The target is protein MIX23 from Triatominae: MECGDFLEFQDILKKMRDVDDKIVYALNASVPSPSFRSEINPTQTCEELYNKLQENHDDREKSIRNCIFNTADKIRGLKEKRASGDVDLSVAKLLNQEQTKLRLLKSELNVEEVVRNRSLKLYYERCRGFYKPKNWNLK

The starting design is a 79-residue minibinder: MRALRRLYRELIEMREEIQKDIRRMRRRKRRLRRSRDLGRKGRRRKLRATRFLIHLLRQALRDVNGYIEIVKRALRAAQ

The predicted pose of the binder on its target:
Amino acid sequence: MECGDFLEFQDILKKMRDVDDKIVYALNASVPSPSFRSEINPTQTCEELYNKLQENHDDREKSIRNCIFNTADKIRGLKEKRASGDVDLSVAKLLNQEQTKLRLLKSELNVEEVVRNRSLKLYYERCRGFYKPKNWNLK
Amino acid sequence: MRALRRLYRELIEMREEIQKDIRRMRRRKRRLRRSRDLGRKGRRRKLRATRFLIHLLRQALRDVNGYIEIVKRALRAAQ
């Protein structure tokens, strides 16, 4: 329910997003080598990469959405306390903190979509000839 | 080949960082369970937040392990 510190969460997201870019780039850079190309099963590699990229994006998106839901629920509770006449300064401070956190989390969701689309575009450019997933959503 | 070996090393280093962070969060969890400085409600909230971070780190660990396996197979095939 409680998401913890936003900066700790964001750091994890950034690290994993960076890996997505690096793995697609490293595998693509290796494909032009004649020796490497002849020894790899490109269809299997592309299939595994696609599935893992999608799984990782879905995992991060789900985590961000769960955090958004919990933060919004906490904000609702704090607003109810304020509406009932509770003028405690700690309630006002927490409300401001959670509202800021919610804005930042929604921004992270937008970043995740941008990263997903960039990764899929890079994937498609190199793997379209080897593996075409059933739920191909690029346009 | 050189780019794949560098990526493998970076993934191993990232795995070790995640494992270290999990250990740090587990220590934080133990301290919070024993703490008498917080009220029951405050302690419960901080424990839930720490459990959430552990869950995220375990998920990140699974993700990195998956990438490690893909890179390992690519390195063996390029052998």
């Amino acid at each position: 329910m409680e998401c913890g510190d936003f900066l700790e969460f964001q750091d994890i997201l950034k690290k994993m997003r960076d890996v997505d870019d690096k793995i697609v780039y490293a595998l693509n850079a290796s494909v032009p080598s004649p020796s490497f190309r002849s020894e790899i099963n490109p269809t299997q590699t592309c299939e595994e990469l696609y599935n893992k990229l999608q799984e990782n994006h879905d995992d991060r998106e789900k985590s961000i959405r769960n955090c958004i839901f919990n933060t919004a629920d906490k904000i609702r509770g704090l607003k109810e306390k304020r509406a009932s006449g509770d003028v405690d300064l700690s309630v006002a401070k927490l409300l401001n903190q959670e509202q800021t956190k919610l804005r930042l989390l929604k921004s992270e969701l937008n970043v995740e979509e941008v990263v997903r689309n960039r990764s899929l575009k890079l994937y498609y450019e190199r793997c379209r000839g080897f593996y075409k997933p059933k739920n191909w959503n690029l346009k | 080949m050189r780019a794949l070996r560098r990526l493998y090393r970076e993934l191993i280093e990232m795995r070790e960082e995640i494992q270290k962070d999990i250990r740090r969060m587990r220590r934080r969890k133990r301290r919070l369970r024993r703490s008498r400085d917080l009220g029951r409600k405050g302690r419960r909230r901080k424990l839930r937040a720490t459990r959430f971070l552990i869950h995220l780190l375990r998920q990140a660990l699974r993700d990195v392990n998956g990438y490690i396996e893909i890179v390992k197979r690519a390195l063996r095939a390029a052998q």

The site is mostly helical. Along it, the target's nonpolar Phe9, Ile12, Met16, Val19 and Ile23 lie among charged residues such as Glu8, Asp20, Lys22, Glu48, Lys52 and Asp59. The binder meets it with two helices. Each design mutates the parent, the best binder so far, and is compared with it. All structures and binding effects are computed estimates, still awaiting experimental confirmation.

The binder bearing alanine 49 to leucine is predicted to stick less well than its parent. Ala49, in the second helix, only grazes target Glu2 and Gly4. Leucine may be too bulky there, but the complex cannot be modelled reliably enough to tell.

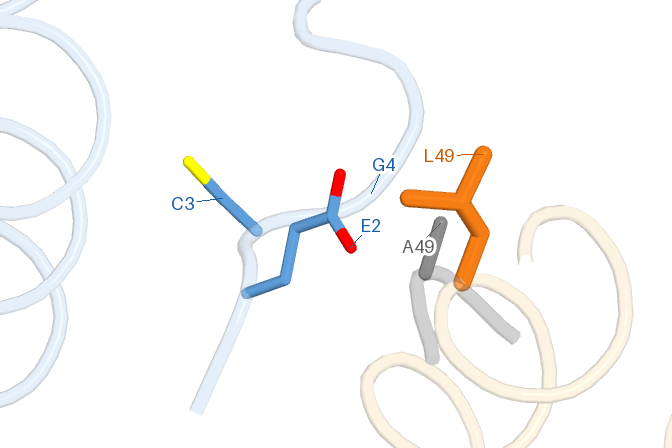
Alanine 49 to leucine near target Glu2, Cys3 and Gly4, with the old side chain gray, the new one orange and target residues blue. Throughout, dashed lines are the polar contacts of just the one model drawn; the description keeps to bonds found in a majority of the models.

Mutating arginine 45 to serine, leucine 57 to isoleucine and isoleucine 70 to glutamine reduces predicted affinity. In the parent, Arg45 lies near the like charge of target Lys74, Leu57 rests on target Ile12, and Ile70 on target Glu48 and Lys52. Disturbed nonpolar packing could be responsible, though no dependable structure emerges.

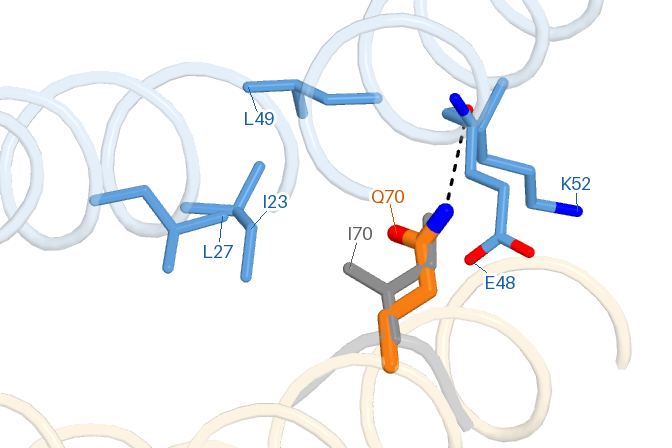
Isoleucine 70 to glutamine among target Ile23, Leu27, Glu48, Leu49 and Lys52.

The set of arginine 62 to glutamate, aspartate 63 to glutamate and valine 71 to alanine roughly matches the parent in predicted binding. Binder positions 62 and 71 are marginal to the interface. The longer acid at 63 leaves target Met16 and swaps a salt bridge with target Lys52 for one with Arg60, plausibly an even trade. The parent is retained.

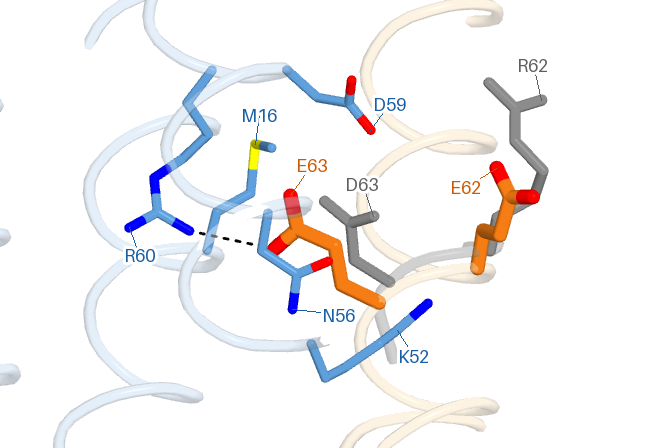
Aspartate 63 and arginine 62 to glutamate, with target Met16, Lys52, Asn56, Asp59 and Arg60.

A binder carrying methionine 1 to lysine, arginine 28 to asparagine and valine 64 to histidine is expected to hold the target more weakly. Binder Met1 has no stable partner, but Arg28 pairs with target Glu8 and Val64 touches target Met16. A polar ring may suit that methionine poorly, although the new binding arrangement is uncertain.

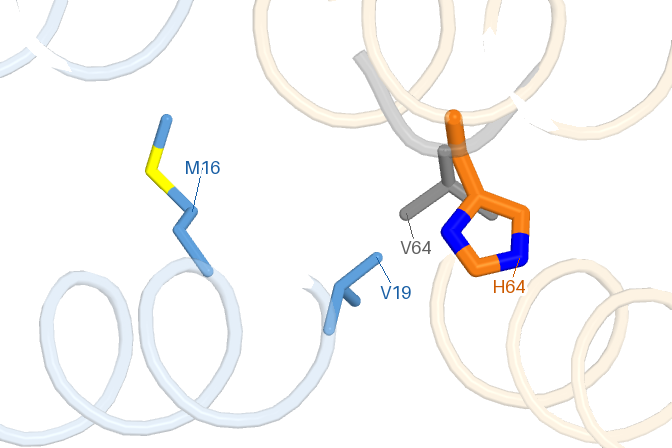
Valine 64 to histidine beside target Met16 and Val19.

Together, methionine 25 to glycine, arginine 48 to asparagine and isoleucine 70 to valine are about neutral for predicted affinity and are not kept. Binder Met25 and Arg48 merely brush target Glu8 and Glu2. The shorter Val70 largely withdraws from target Glu48 and Lys52, suggesting that isoleucine gains little from them.

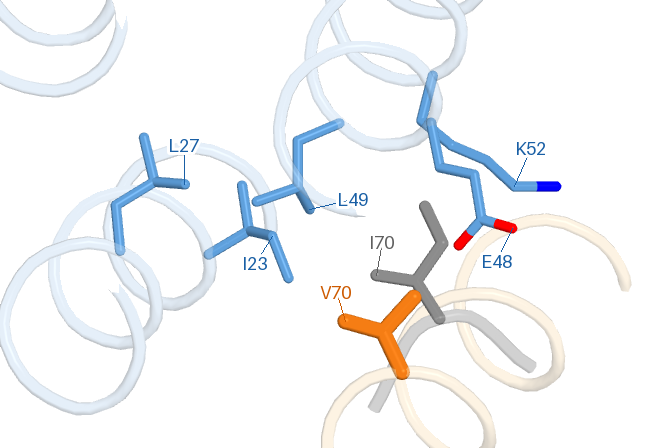
Isoleucine 70 to valine among target Ile23, Leu27, Glu48, Leu49 and Lys52.

With leucine 53 to lysine, alanine 60 to isoleucine and tyrosine 67 to histidine, the design falls far below the parent in predicted binding and has no trustworthy placement. Binder Leu53 and Ala60 originally touch target Glu8 and Met16. Binder Tyr67 lies against target Val19, Ile23 and Lys52 while hydrogen bonding to Asp20 and Asn56. Histidine probably cannot span both roles, but its share of the loss is unknown.

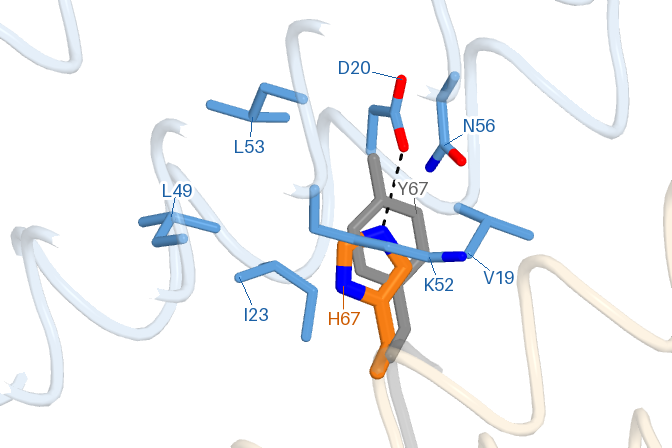
Tyrosine 67 to histidine, with target Val19, Asp20, Ile23, Lys52 and Asn56.

The binder bearing leucine 57 to isoleucine and valine 71 to alanine is predicted to stick less well. Ile57 still meets target Ile12, and Ala71 gives up only a faint touch on target Ile23, so the contacts leave the loss unexplained. Since Ala71 appeared in a neutral set, isoleucine, which favors helices less than leucine, is the likelier cause.

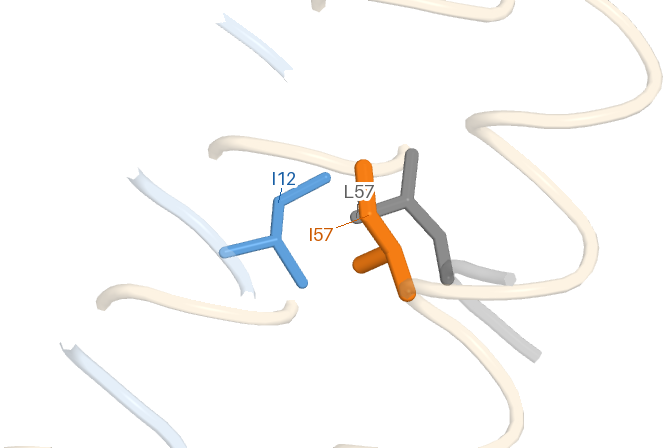
Leucine 57 to isoleucine against target Ile12.

The alanine 77 to isoleucine mutation leaves predicted affinity about level and is set aside. Both side chains, near the end of the second helix, contact Ile40 in a target loop, and the added bulk finds no new partner.

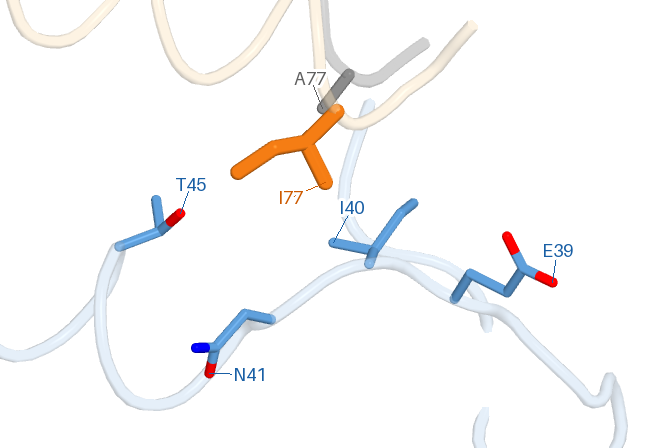
Alanine 77 to isoleucine near target Glu39, Ile40, Asn41 and Thr45.

The pair arginine 28 to asparagine and glutamine 59 to tyrosine underperforms the parent in predicted binding. Binder Arg28 has a salt bridge to target Glu8, and binder Gln59 a hydrogen bond to target Asp59. Both are put at risk, but without a reliable model neither can be blamed.

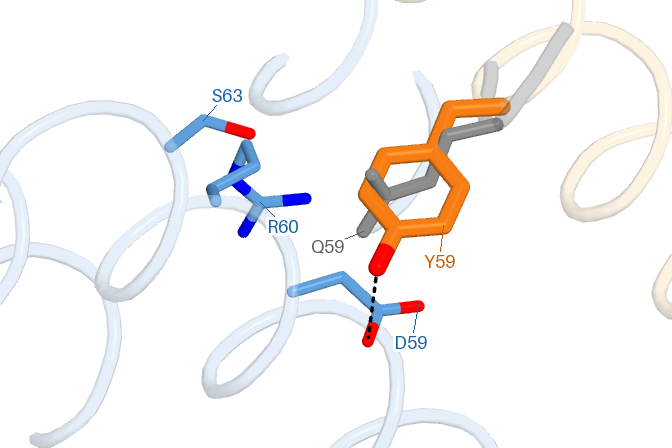
Glutamine 59 to tyrosine near target Asp59, Arg60 and Ser63.

A binder carrying arginine 45 to tyrosine, alanine 74 to isoleucine and alanine 77 to glycine is predicted to stick better, and becomes the parent. Tyr45 removes the like charge near target Lys74 and lies against target Glu2. Where alanine only skimmed target Ile40, Ile74 engages it along with Phe36 and Thr45, while Gly77 mostly lets go of it. Relieved repulsion and fuller packing may both contribute.

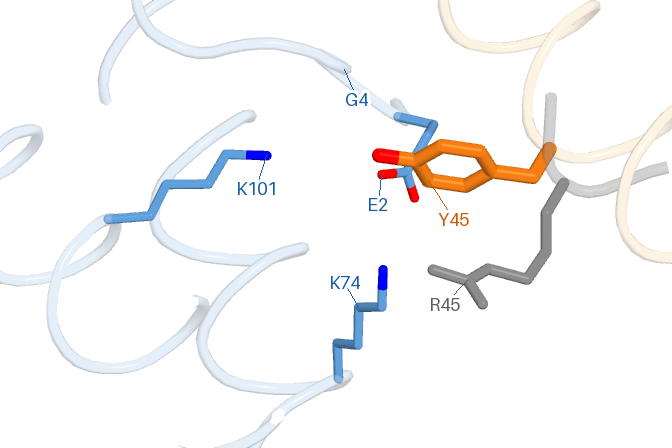
Arginine 45 to tyrosine, with target Glu2, Gly4, Lys74 and Lys101.

Mutating leucine 7 to aspartate, arginine 28 to aspartate and leucine 56 to tyrosine greatly reduces predicted affinity. In the first helix, Asp7 keeps target Ala26 but loses Lys22 and Ile23, and Asp28 cannot pair with target Glu8. Binder Tyr56 extends beyond target Phe9 and Ile12 to Leu13 and Ser63. Placing a charge on a nonpolar patch is a likely cost, though crowding by tyrosine is also possible.

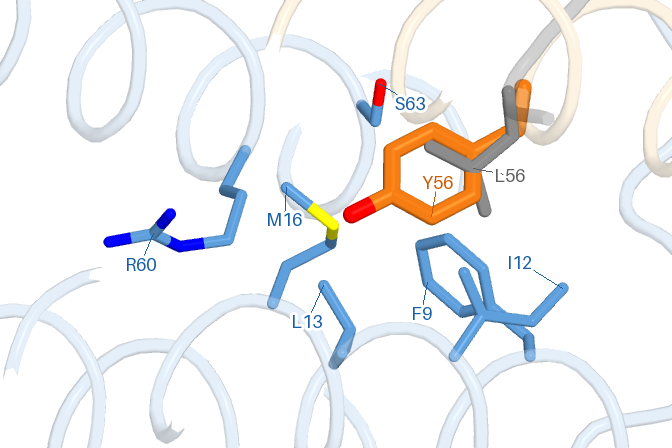
Leucine 56 to tyrosine, with target Phe9, Ile12, Leu13 and Ser63.

The set of tyrosine 45 to glutamate, histidine 55 to serine and leucine 56 to methionine about equals the parent in computed binding and is not adopted. Glu45 bridges to target Lys74 but approaches the acidic Glu2, effects that may cancel. Ser55 sheds only a glancing contact with target Met1, and Met56 preserves leucine's packing on target Phe9 and Ile12.

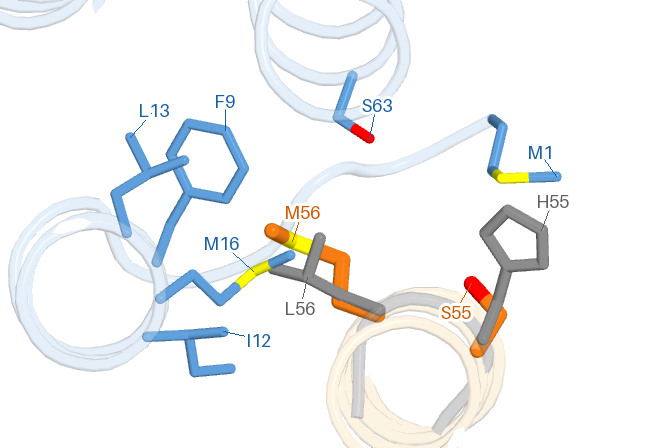
Leucine 56 to methionine and histidine 55 to serine, with target Met1, Phe9 and Ile12.

The binder bearing leucine 56 to glutamine and tyrosine 67 to asparagine is expected to attach more weakly. Gln56 stays on target Phe9 and Ile12 and adds a hydrogen bond to Ser63. Asn67 retains target Val19 and Ile23 but loses Lys52 and the hydrogen bonds to Asp20 and Asn56, making its shorter reach the more probable cause.

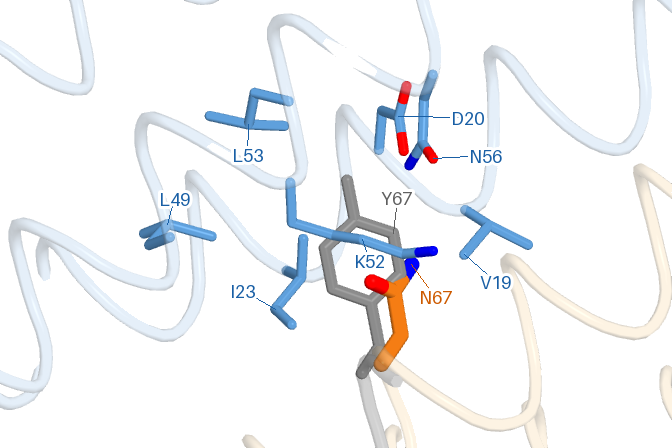
Tyrosine 67 to asparagine, with target Val19, Asp20, Ile23, Lys52 and Asn56.

Mutating aspartate 63 to glutamine and isoleucine 70 to phenylalanine greatly enhances predicted affinity, and both are carried forward. Gln63 gives up the salt bridge to target Lys52, but replaces repulsion from target Asp59 with hydrogen bonds to it and Asn56, and touches Met16. In this parent Ile70 rests only on target Glu48, whereas Phe70 also reaches Ile23, Leu27, Thr45, Leu49 and Lys52. The ring appears to fill a largely nonpolar hollow, though the two mutations cannot be credited separately.

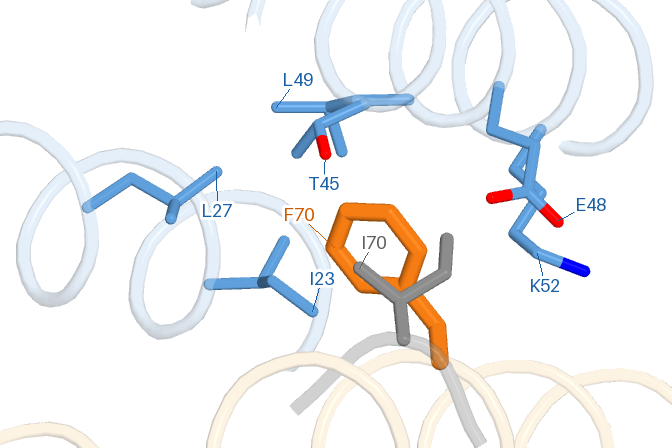
Isoleucine 70 to phenylalanine among target Ile23, Leu27, Thr45, Glu48, Leu49 and Lys52.

With glutamine 63 to tryptophan, the design trails the new parent in predicted binding. Trp63 keeps the hydrogen bonds to target Asn56 and Asp59 and spreads onto Arg60. The contacts show no evident loss, but a large rigid ring may fit this polar spot less comfortably than a flexible amide.

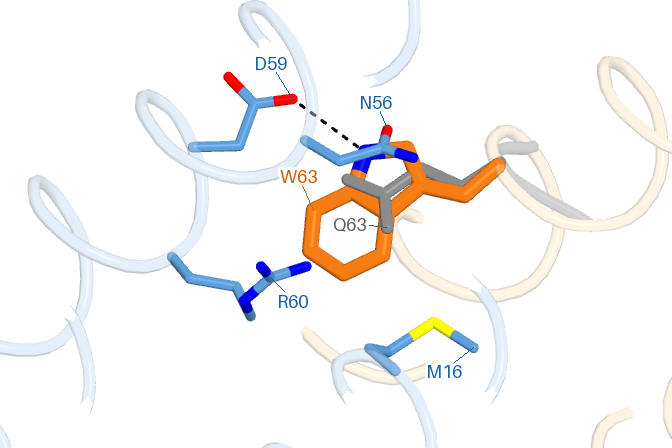
Glutamine 63 to tryptophan, with target Met16, Asn56, Asp59 and Arg60.

A binder carrying glycine 77 to alanine and alanine 78 to methionine is predicted to stick about as well as the parent, which stays. Ala77 restores packing on target Ile40 and Met78 remains on target Phe36, while binder Ile74 slips off target Thr45. Extra bulk at this helix tip again seems to offer little.

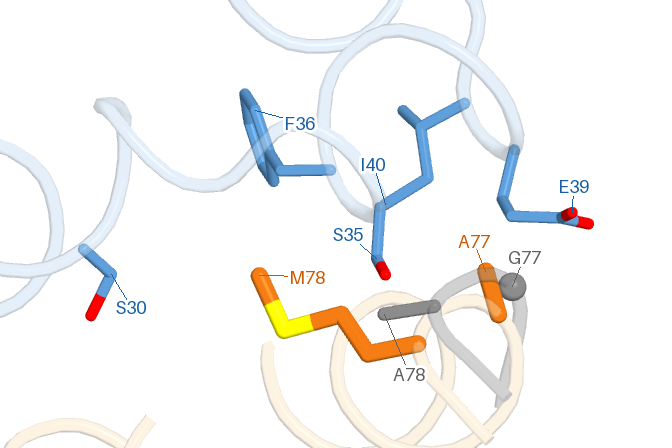
Glycine 77 to alanine and alanine 78 to methionine near target Phe36, Glu39 and Ile40.

The leucine 56 to glutamine mutation, now alone, enhances predicted affinity and is kept. Like leucine, glutamine lies against target Phe9 and Ile12, and its amide also hydrogen bonds to target Ser63, apparently suiting a boundary between nonpolar and polar surface. This points further to Asn67 as the cause of the earlier loss, although the parent has since changed.

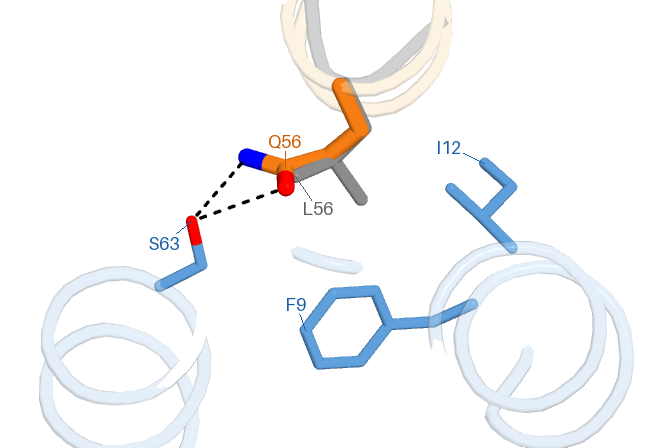
Leucine 56 to glutamine, with target Phe9, Ile12 and Ser63.

With alanine 60 to phenylalanine, the design outperforms the parent in predicted binding and replaces it. Alanine touches only target Met16, while the ring also covers Lys15 and Val19, probably burying more nonpolar surface. Nearby, binder Gln63 trades its hydrogen bond to target Asn56 for bonds to Asp20 and the Met16 backbone. The earlier setback involving Ile60 therefore need not reflect a lack of room.

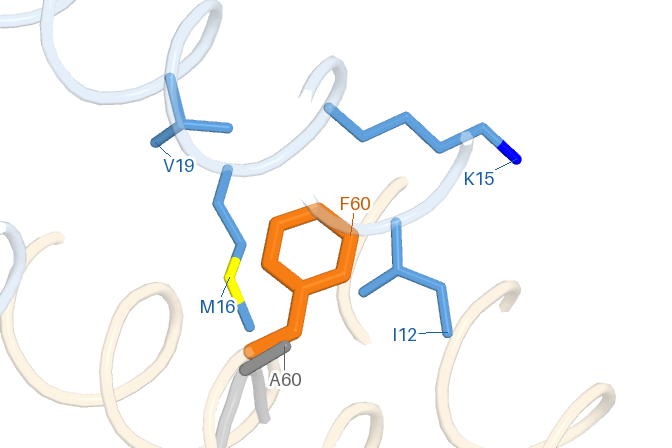
Alanine 60 to phenylalanine, with target Ile12, Lys15, Met16 and Val19.

The binder bearing arginine 28 to lysine is expected to stick about as well as the parent, which is retained. Lysine keeps the charge but makes no lasting contact with target Glu8. That salt bridge seems dispensable here, so the earlier losses involving position 28 may stem from the accompanying mutations.

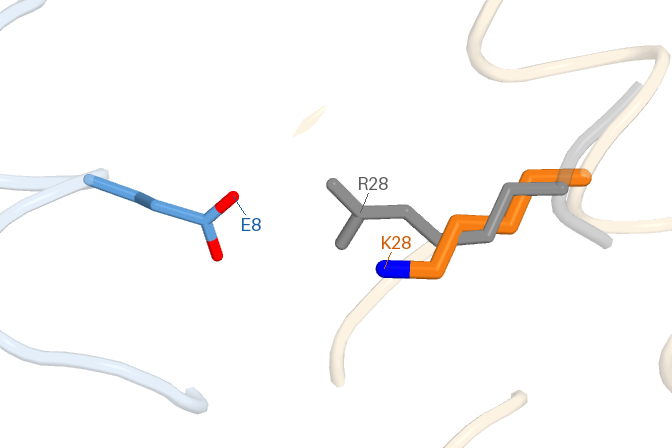
Arginine 28 to lysine near target Glu8.

The best design overall carries Tyr45, Gln56, Phe60, Gln63, Phe70, Ile74 and Gly77. It has a confidently modelled interface and is predicted to bind far better than the starting design: MRALRRLYRELIEMREEIQKDIRRMRRRKRRLRRSRDLGRKGRRYKLRATRFLIHQLRQFLRQVNGYIEFVKRILRGAQ

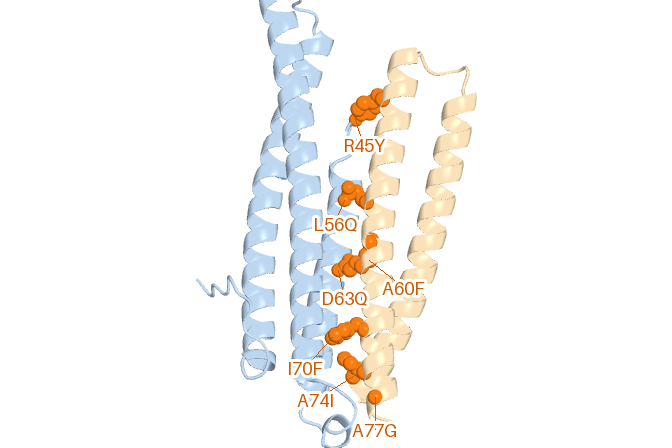
The final complex, with the target pale blue, the binder pale orange and the side chains that differ from the start as orange spheres.

Against this target, the predictions favor a second helix that combines aromatic packing with neutral hydrogen bonding. Binder Phe60 covers target Lys15, Met16 and Val19, and binder Phe70 settles among target Ile23, Thr45, Glu48 and Leu49. Between them, binder Tyr67 supplies both a ring and a hydroxyl that reaches target Asp20 and Asn56. Glutamines suit the partly polar positions, 56 by target Ser63 and 63 by target Asp20. Nonpolar support comes from binder Leu7 on target Ile23 and Ala26, Leu57 on target Ile12, and Ile74 on target Phe36.

The predictions disfavor tryptophan at binder position 63 and, less certainly because other mutations came with them, a charge at 7, isoleucine at 57, histidine at 64 and a shorter side chain at 67. Extra bulk at 77 and 78 brings no predicted gain, and the salt bridge from position 28 appears to matter less than the fit along the second helix.